Redesigning an antibody Fv against a jujube disease resistance protein

The target was disease resistance protein At3g14460 from Ziziphus jujuba var. spinosa, possibly a single domain of it. The site lay across a row of strands and their adjoining loops, where a hydrophobic patch sat beside many charged side chains.

Target sequence: MESFPEGGLPSKLKGLLVSKCTSLIKNRNDWNLRALQALEFFDFRDDANVKSFPGKDLLPPTLTWLSIGPLASLKRLDMKELQQLTSLKCLIIKECPKLKKLPRLPASLTCLTINECPALKKRCQREKGKDWNIISHIPRIHIDHEPV

Starting antibody Fv: VH: EVQLQESGPSLVKPSQTLSLTCSVTGDAFEVYYWSWIRKFPGNKLEYMGYIALFDLTNYHPSLKSRISITRDTSKNQHYLQLSSVTTEDTATYYCANESLQYWGEGTLVTVSA VL: DIVLTQSPATLSVTPGDSVSLSCRASQSIDINLHWYQQKSHESPRLLIKYASTLMSGIPSRFSGSGSGTDFTLSINSVETEDFGMYFCQQSYELPYTFGGGTKLEIK

Here is the predicted structure of the unmutated complex.
């Protein structure tokens, strides 16, 4: 879905893919994703403008899977907002070349995938990376398609 | 790593429904979008569509009235159904992941009376 | 749909020659262009993603360039294992589309 639908989003929606839609981040109150009580999967991709994600009150706490990328300008993940995703089990970060570090991640997280994020890959190197202690407790970690 | 394999009948009669299965083995955790692509005689490739987690789908507009992609996560399988086939649907059918990096071996389906 | 036009349709070369394959998009797709090799009886193999990023395990004699509408796959010193079909594919928008292919064959 690339534009705001008339009449709002269906309340029973379980998954949502948003591509090339910076307006979702800027006009989040019009989209009101937090009201989607069934939403479990969110994929935000192909955006050249977003510099930080998710920002205040964008995502519902019902999410169990979050995928982001390609996001060419993304520099920061908002720790406070991610921590509010208390049901989140899997986080996928792909093709975010300017993302350099991870915040503390929700305790619920059981899988983490990082693909094509070269600066972040360096920080998440096993035992040597500055962000290794943030992720080392996660049962399933894949970086560039390899288990860690 | 991740391995994908297509299976199903190799011969289908016109007006019937073509039904294929893609089985994902190995590190299936990495596959959360499941794509179907077909290659016609003459080497023309067509992206048919995908299903993702929680049954999120997207279909090629020309196939939208005839295509259904479904999945069974307990079996690590996803399924292609293409209804009302004609001889123009004769092709080699592939399943693949989101980025089209991992492909199955492909299965030739011939539509013939 | 975004149309990808590949040229030439066929390249006949001797091992050791260097070649360039062209892919032209009907509209700008930025760098969202990917190159695949497909040999007889095999599945497509991703060689290069995002116009110029060489995939792990692909020989360095392969390279890609371009942005916008004009893209090139180059093979320095073709080897006998390189003969087969080459396709470009765009991921700028759905439906993803492929070029018609270039056949690289022995002279």
């Amino acid at each position: 879905m690339e534009s705001f639908p008339e009449g709002g989003l269906p309340s029973k929606l379980k998954g949502l893919l948003v591509s090339k839609c910076t307006s979702l981040i800027k006009n989040r109150n019009d989209w009101n994703l937090r009201a989607l009580q069934a939403l479990e999967f969110f994929d935000f991709r192909d955006d050249a403008n977003v510099k930080s994600f998710p920002g205040k009150d964008l995502l519902p706490p019902t999410l169990t899977w979050l995928s982001i990328g390609p996001l060419a300008s993304l520099k920061r993940l908002d720790m406070k907002e991610l921590q509010q995703l208390t049901s989140l089990k899997c986080l996928i970060i792909k093709e975010c070349p300017k993302l350099k570090k991870l915040p503390r991640l929700p305790a619920s997280l059981t899988c983490l995938t990082i693909n094509e994020c070269p600066a972040l890959k360096k920080r998440c190197q096993r035992e040597k990376g500055k962000d290794w202690n943030i992720i080392s407790h996660i049962p399933r970690i894949h970086i560039d398609h390899e288990p860690v | 790593e991740v391995q994908l394999q297509e299976s199903g009948p190799s011969l289908v009669k016109p007006s019937q429904t073509l039904s294929l299965t893609c089985s994902v083995t190995g590190d299936a955790f990495e596959v959360y979008y499941w794509s179907w692509i077909r290659k016609f005689p003459g080497n023309k490739l067509e992206y048919m569509g995908y299903i993702a987690l929680f049954d999120l789908t997207n279909y090629h507009p020309s196939l939208k009235s005839r295509i259904s992609i479904t999945r069974d996560t307990s079996k690590n399988q996803h399924y292609l159904q293409l209804s009302s086939v004609t001889t123009e649907d004769t092709a080699t059918y592939y399943c693949a992941n989101e980025s089209l990096q991992y492909w199955g071996e492909g299965t030739l389906v011939t539509v013939s009376a | 749909d975004i149309v990808l036009t590949q040229s030439p349709a066929t390249l006949s070369v001797t091992p050791g020659d260097s070649v360039s394959l062209s892919c032209r998009a009907s509209q700008s797709i930025d760098i969202n262009l990917h190159w695949y090799q497909q040999k007889s009886h095999e599945s497509p193999r991703l060689l290069i993603k995002y116009a110029s990023t060489l995939m792990s395990g692909i020989p360095s004699r392969f390279s890609g360039s371009g942005s916008g509408t004009d893209f090139t796959l180059s093979i320095n010193s073709v080897e006998t294992e390189d003969f087969g079909m080459y396709f470009c594919q765009q991921s700028y928008e759905l439906p993803y589309t492929f070029g018609g292919g270039t056949k690289l064959e022995i002279k």

Binder residues carry H: for the heavy chain or L: for the light chain, and target residues have no prefix. Numbering runs sequentially along each chain. Every structure and binding outcome here was predicted by computer, and none was measured. Each variant was built on and compared with the best design so far, called the parent.

1. The first variant made H:Phe29→Leu/H:Glu30→Phe in CDR-H1. The original phenylalanine rested against Cys111 and His142, and the glutamate hydrogen-bonded to His145. Carrying this pair, the binder was predicted to form a far weaker interaction than the parent. No reliable pose emerged, so lost aromatic packing and a lost polar contact were only possible explanations.

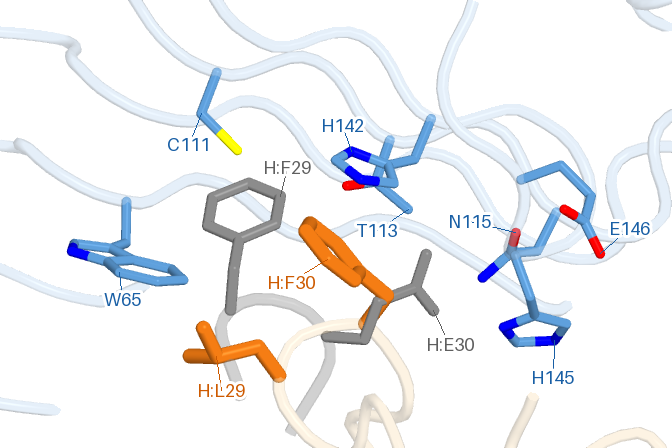
H:Phe29→Leu/H:Glu30→Phe near Cys111, His142 and His145, with old side chains gray, new ones orange and target residues blue. Here and below, any dashes link polar atoms that lie close in one sampled model; the discussion ignores those that don't recur across predictions.

2. Next came H:Asp27→His/L:Tyr92→Trp. The aspartate grazed His142, while the CDR-L3 tyrosine lay against Lys20 and shared a backbone hydrogen bond with it. The predicted effect was a much looser hold on the target. H:His27 reached Pro147, and L:Trp92 kept the Lys20 contacts while adding Ala48. These contacts did not explain the drop.

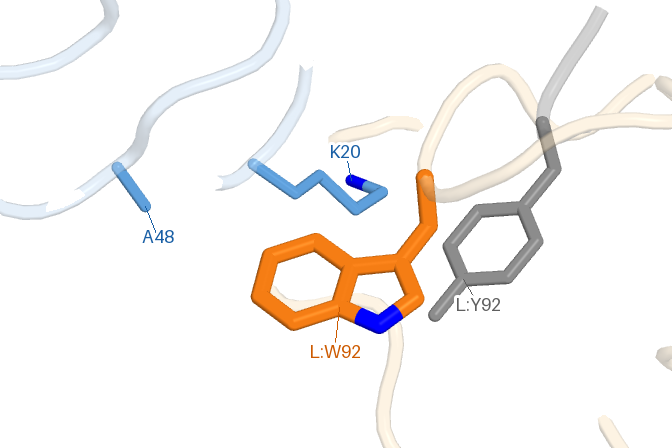
L:Tyr92→Trp beside Lys20 and Ala48.

3. H:Tyr33→His/L:Tyr50→Leu replaced two tyrosines. The first, in CDR-H1, touched Leu17 and Phe41 and hydrogen-bonded to Asp43; the second, in CDR-L2, leaned on Glu95. Following these substitutions, the complex showed severely impaired predicted binding and could not be modelled with confidence. The shorter side chains may have failed to span the interface, though either could have been responsible.

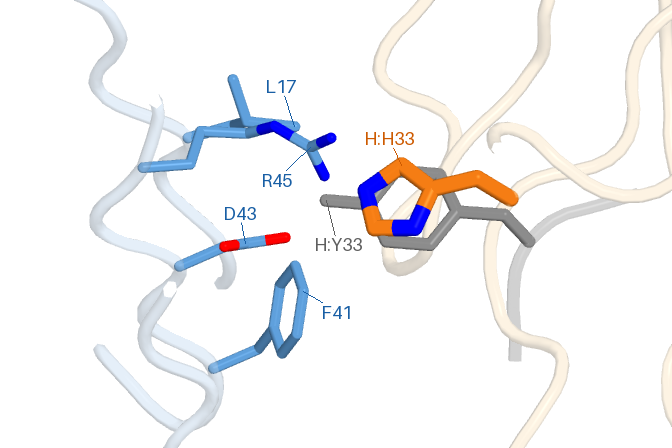
H:Tyr33→His among Leu17, Phe41, Asp43 and Arg45.

4. H:Phe29→Leu/H:Leu53→Tyr/H:Phe54→Tyr altered the ring beside Cys111 and His142, plus two CDR-H2 residues covering Phe41 and Trp65. The binder ended up binding worse in the prediction. In a shifted pose, H:Leu29 made no lasting contact, H:Tyr53 hydrogen-bonded to Trp65, and H:Tyr54 left the aromatic pair for Lys14 and Glu40. The new polar contacts perhaps failed to repay the lost hydrophobic packing.

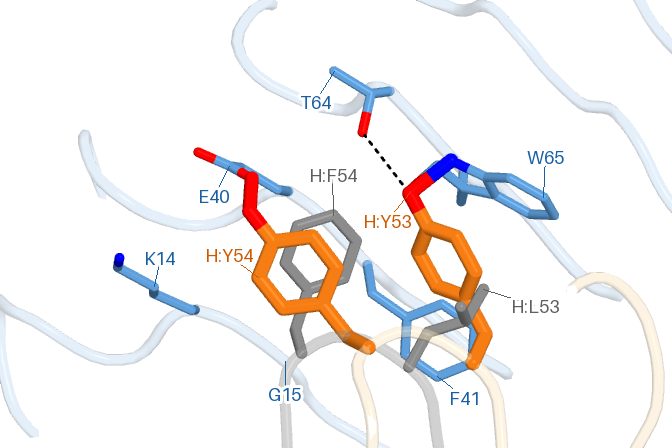
H:Leu53→Tyr/H:Phe54→Tyr with Lys14, Glu40, Phe41 and Trp65.

5. H:Val31→Asn/L:Leu94→Ser put polar side chains at CDR-H1 and CDR-L3 positions that had no consistent contact with the target. In this binder, the pair boosted predicted binding, and the variant became the parent. H:Asn31 only brushed His145, while L:Ser94 met Asp46 and made a backbone hydrogen bond with Lys20. The pose moved, and H:Tyr33 traded Leu17 and Phe41 for hydrogen bonds to Ser67 and Lys94. The gain may have come from this wider resettling.

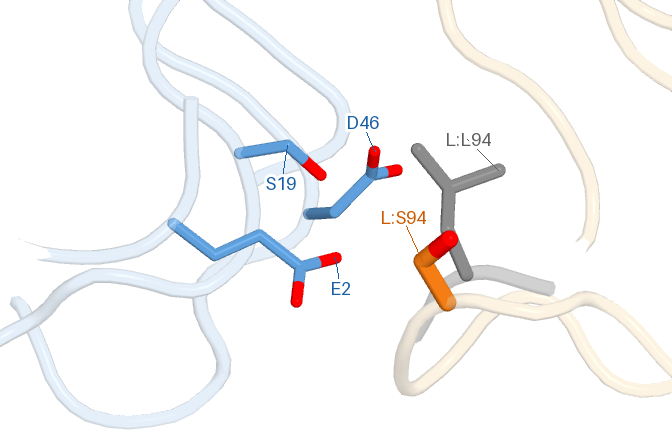
L:Leu94→Ser near Glu2, Ser19 and Asp46, with the old binder overlaid on the new pose.

6. H:Asn97→Phe/L:Ser52→Asn changed a CDR-H3 residue that skimmed His145 and a CDR-L2 residue with no regular partner. With both in place, the modelled interaction was weaker than the parent's. H:Phe97 settled against His145 and L:Asn52 stayed unengaged, but H:Gln101 lost its hydrogen bond to His145 and H:Glu98 its salt bridge to Lys94. The bulky ring may have disturbed the loop's polar contacts.

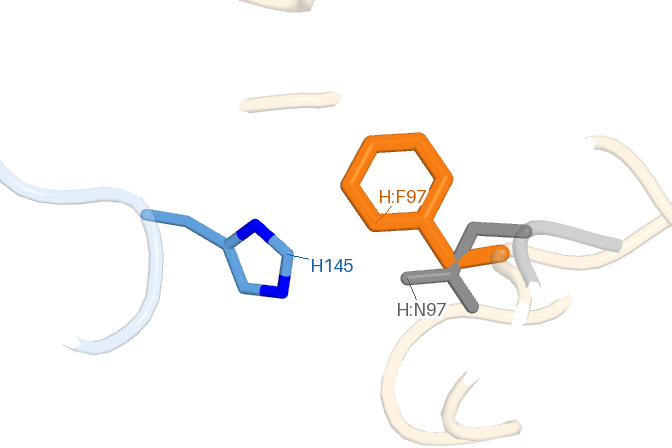
H:Asn97→Phe beside His145.

7. In H:Leu56→Gln/H:Tyr102→Asp/L:Asn32→Phe, the old leucine covered Gly15, Leu16, Leu17 and Phe41, the tyrosine touched His145, and the asparagine just reached Ala72 and Pro97. The change loosened the binder's computed hold. As the pose shifted, H:Gln56 kept only Gly15 and H:Asp102 fell out of contact, while L:Phe32 found Lys20 and Asp46. Uncovering the hydrophobic patch was a plausible cost.

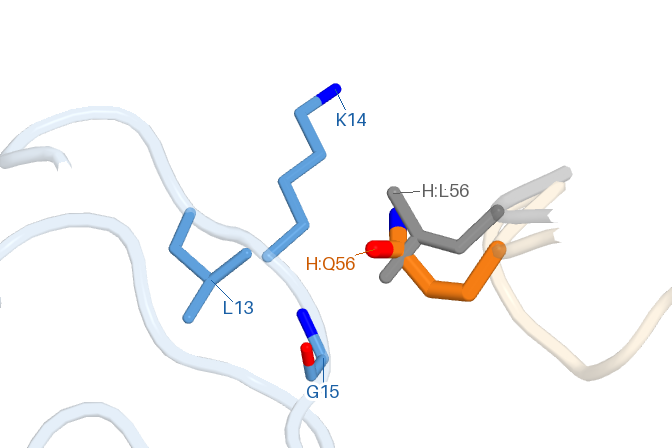
H:Leu56→Gln near Leu13, Lys14 and Gly15, with the old binder overlaid on the new pose.

8. H:Tyr32→Asp/H:Gln101→Arg introduced two charges. The tyrosine had rested on Trp65 and Ile92, and the glutamine had hydrogen-bonded to His145. After these substitutions, the complex showed improved predicted binding, and both were carried forward. H:Asp32 now hydrogen-bonded to His145, and H:Arg101 formed salt bridges with Glu116 and Asp144. Nearby, H:Glu30 paired with Arg140, and H:Asn31 engaged Ile92 and Thr113. A positive charge probably suited this acidic edge of the site, although the rearranged CDR-H1 could also have helped.

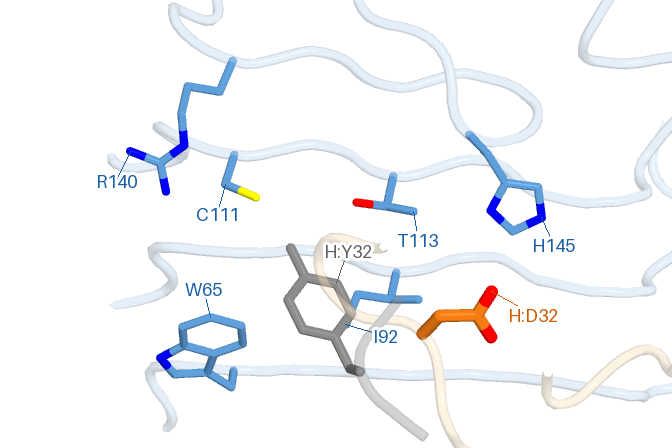
H:Tyr32→Asp with Trp65, Ile92, Thr113, Arg140 and His145.

9. H:Leu56→Arg/H:Arg101→Ser replaced the leucine over Gly15, Leu16, Leu17 and Phe41, and the arginine bridging Glu116 and Asp144. As for this pair, the binder was predicted to end up binding far worse. H:Arg56 kept its neighbors except Leu16, while H:Ser101 scarcely reached Glu116, and L:Glu93 lost its salt bridge to Lys20. Broken charge pairs and a charge placed over nonpolar surface were both likely penalties.

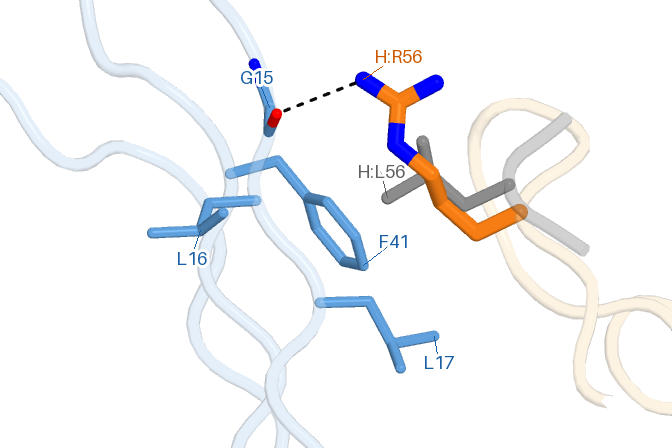
H:Leu56→Arg against Gly15, Leu16, Leu17 and Phe41.

10. H:Leu53→Asp/L:Tyr96→Phe altered a leucine lying on Phe41 and Trp65 and a CDR-L3 tyrosine that hydrogen-bonded to Arg45 and Asp46. Here the substitutions sharply reduced predicted binding. H:Asp53 remained against the aromatic pair, but H:Phe54 lost Trp65. L:Phe96 still touched Asp46 but, lacking a hydroxyl, lost the hydrogen bonds. That loss, the cost of stripping water from a carboxylate, or both could have explained the result.

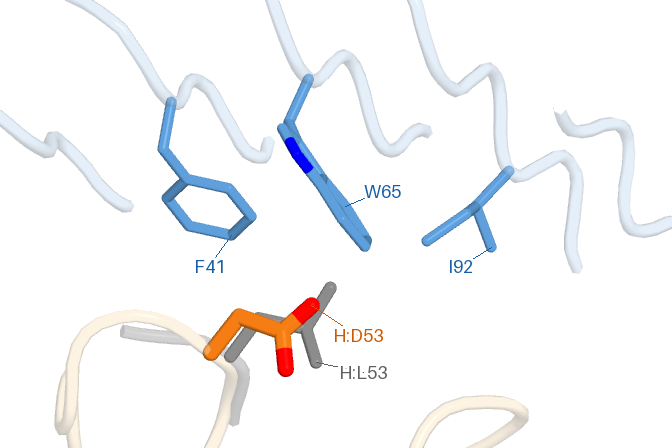
H:Leu53→Asp beside Phe41, Trp65 and Ile92.

11. H:Asn31→Val/H:Phe54→Trp/H:Ser99→Arg involved every heavy-chain CDR. The asparagine touched Trp65 and Ile92 and hydrogen-bonded to Thr113, the phenylalanine met Glu40, Phe41 and Trp65, and the serine sat against Glu116. Carrying all three, the binder formed a much weaker predicted interaction than the parent. Tryptophan or arginine may have crowded the interface, but there was no trustworthy pose to check.

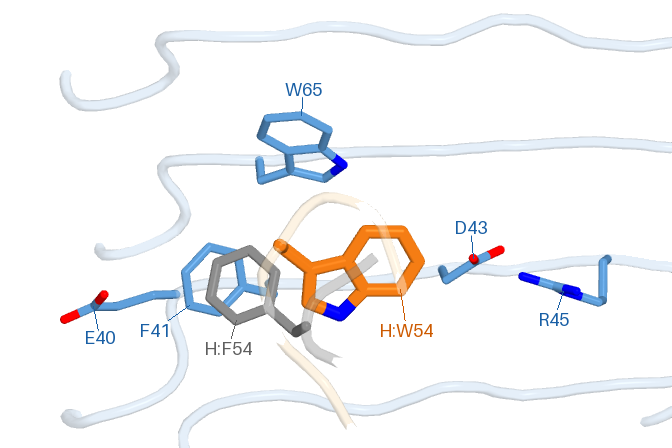
H:Phe54→Trp near Glu40, Phe41 and Trp65.

12. H:Asp32→Asn/H:Glu98→Tyr/L:Glu93→Tyr removed three negative charges. H:Asp32 had hydrogen-bonded to His145, H:Glu98 had bridged Arg45 and Lys94 while close to the like-charged Glu95, and L:Glu93 had paired with Lys20. The expected effect was a far looser hold. H:Asn32 disengaged, H:Tyr98 lay against Lys94 and Glu95, and L:Tyr93 only grazed Lys20. Losing the salt bridges probably outweighed any relief from repulsion.

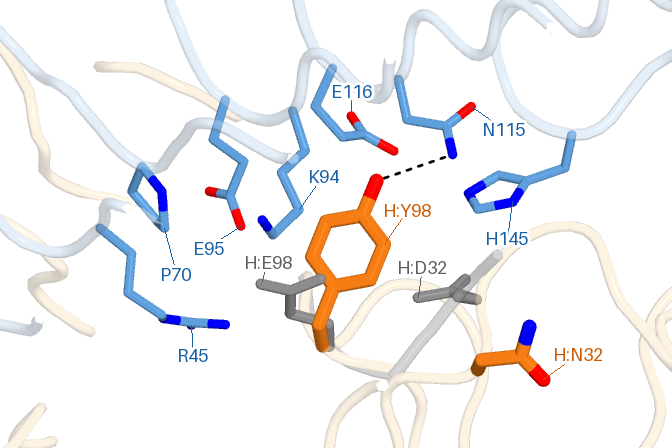
H:Asp32→Asn/H:Glu98→Tyr with Arg45, Lys94, Glu95 and His145.

13. H:Asp32→Glu/H:Asn58→Ser/L:Asn32→Leu lengthened the acid bonded to His145 and replaced two marginal contacts: H:Asn58 with Leu17 and Ser19, and L:Asn32 with Ala72. Following the change, the modelled complex showed improved binding, making this the new parent. H:Glu32 kept the hydrogen bond, H:Ser58 had no stable partner, and L:Leu32 nestled against Ala72. L:Tyr50 moved from Glu95 to hydrogen-bond with the backbone of Glu116. Better nonpolar contact from CDR-L1 may have helped, but no substitution was tested alone.

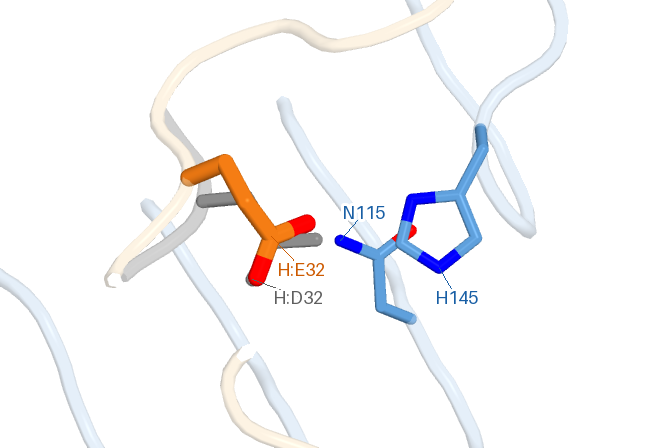
H:Asp32→Glu near Asn115 and His145.

14. H:Asn31→Val/H:Leu53→Pro replaced the asparagine contacting Trp65, Ile92 and Thr113 and the leucine on Phe41 and Trp65. The binder was predicted to end up binding about as well as before, so the parent stayed. H:Val31 retained only Trp65, H:Pro53 held both aromatics, and H:Asp27 gained a hydrogen bond to His142. Proline apparently supplied enough nonpolar surface, and new contacts may have offset the losses.

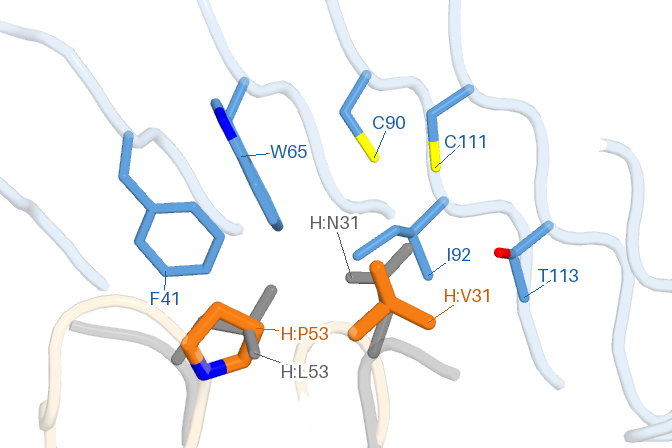
H:Asn31→Val/H:Leu53→Pro with Phe41, Trp65, Ile92 and Thr113.

The best design was variant 13, predicted to bind far better than the start, with a confidently modelled interface. It carried H:Val31→Asn/H:Tyr32→Glu/H:Asn58→Ser/H:Gln101→Arg/L:Asn32→Leu/L:Leu94→Ser.

Final sequence: VH: EVQLQESGPSLVKPSQTLSLTCSVTGDAFENEYWSWIRKFPGNKLEYMGYIALFDLTSYHPSLKSRISITRDTSKNQHYLQLSSVTTEDTATYYCANESLRYWGEGTLVTVSA VL: DIVLTQSPATLSVTPGDSVSLSCRASQSIDILLHWYQQKSHESPRLLIKYASTLMSGIPSRFSGSGSGTDFTLSINSVETEDFGMYFCQQSYESPYTFGGGTKLEIK

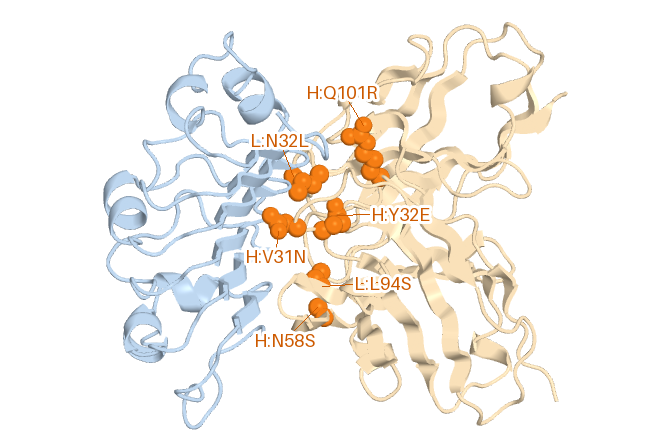
The whole final complex, with the target pale blue, the binder pale orange and side chains that differ from the start as orange spheres.

For this target, the predictions favored nonpolar cover over Leu17, Phe41 and Trp65, supplied by H:Leu53, H:Phe54 and H:Leu56, with proline tolerated at H:53. Around that patch they favored complementary charges: H:Glu30 for Arg140, H:Glu98 for Arg45 and Lys94, L:Glu93 for Lys20, and H:Arg101 for Glu116. The best model also placed an acid at H:32 beside His145 and a leucine at L:32 against Ala72, with hydrogen bonds from H:Tyr33 to Asp43 and Ser67 and from L:Tyr96 to Arg45 and Asp46.

Because substitutions came in groups, each positional preference remained an inference. Taken together, the predictions argued against polar or charged side chains over the hydrophobic patch, removing those tyrosine hydroxyls, neutralizing the salt bridges, and adding bulk at H:97 to H:99.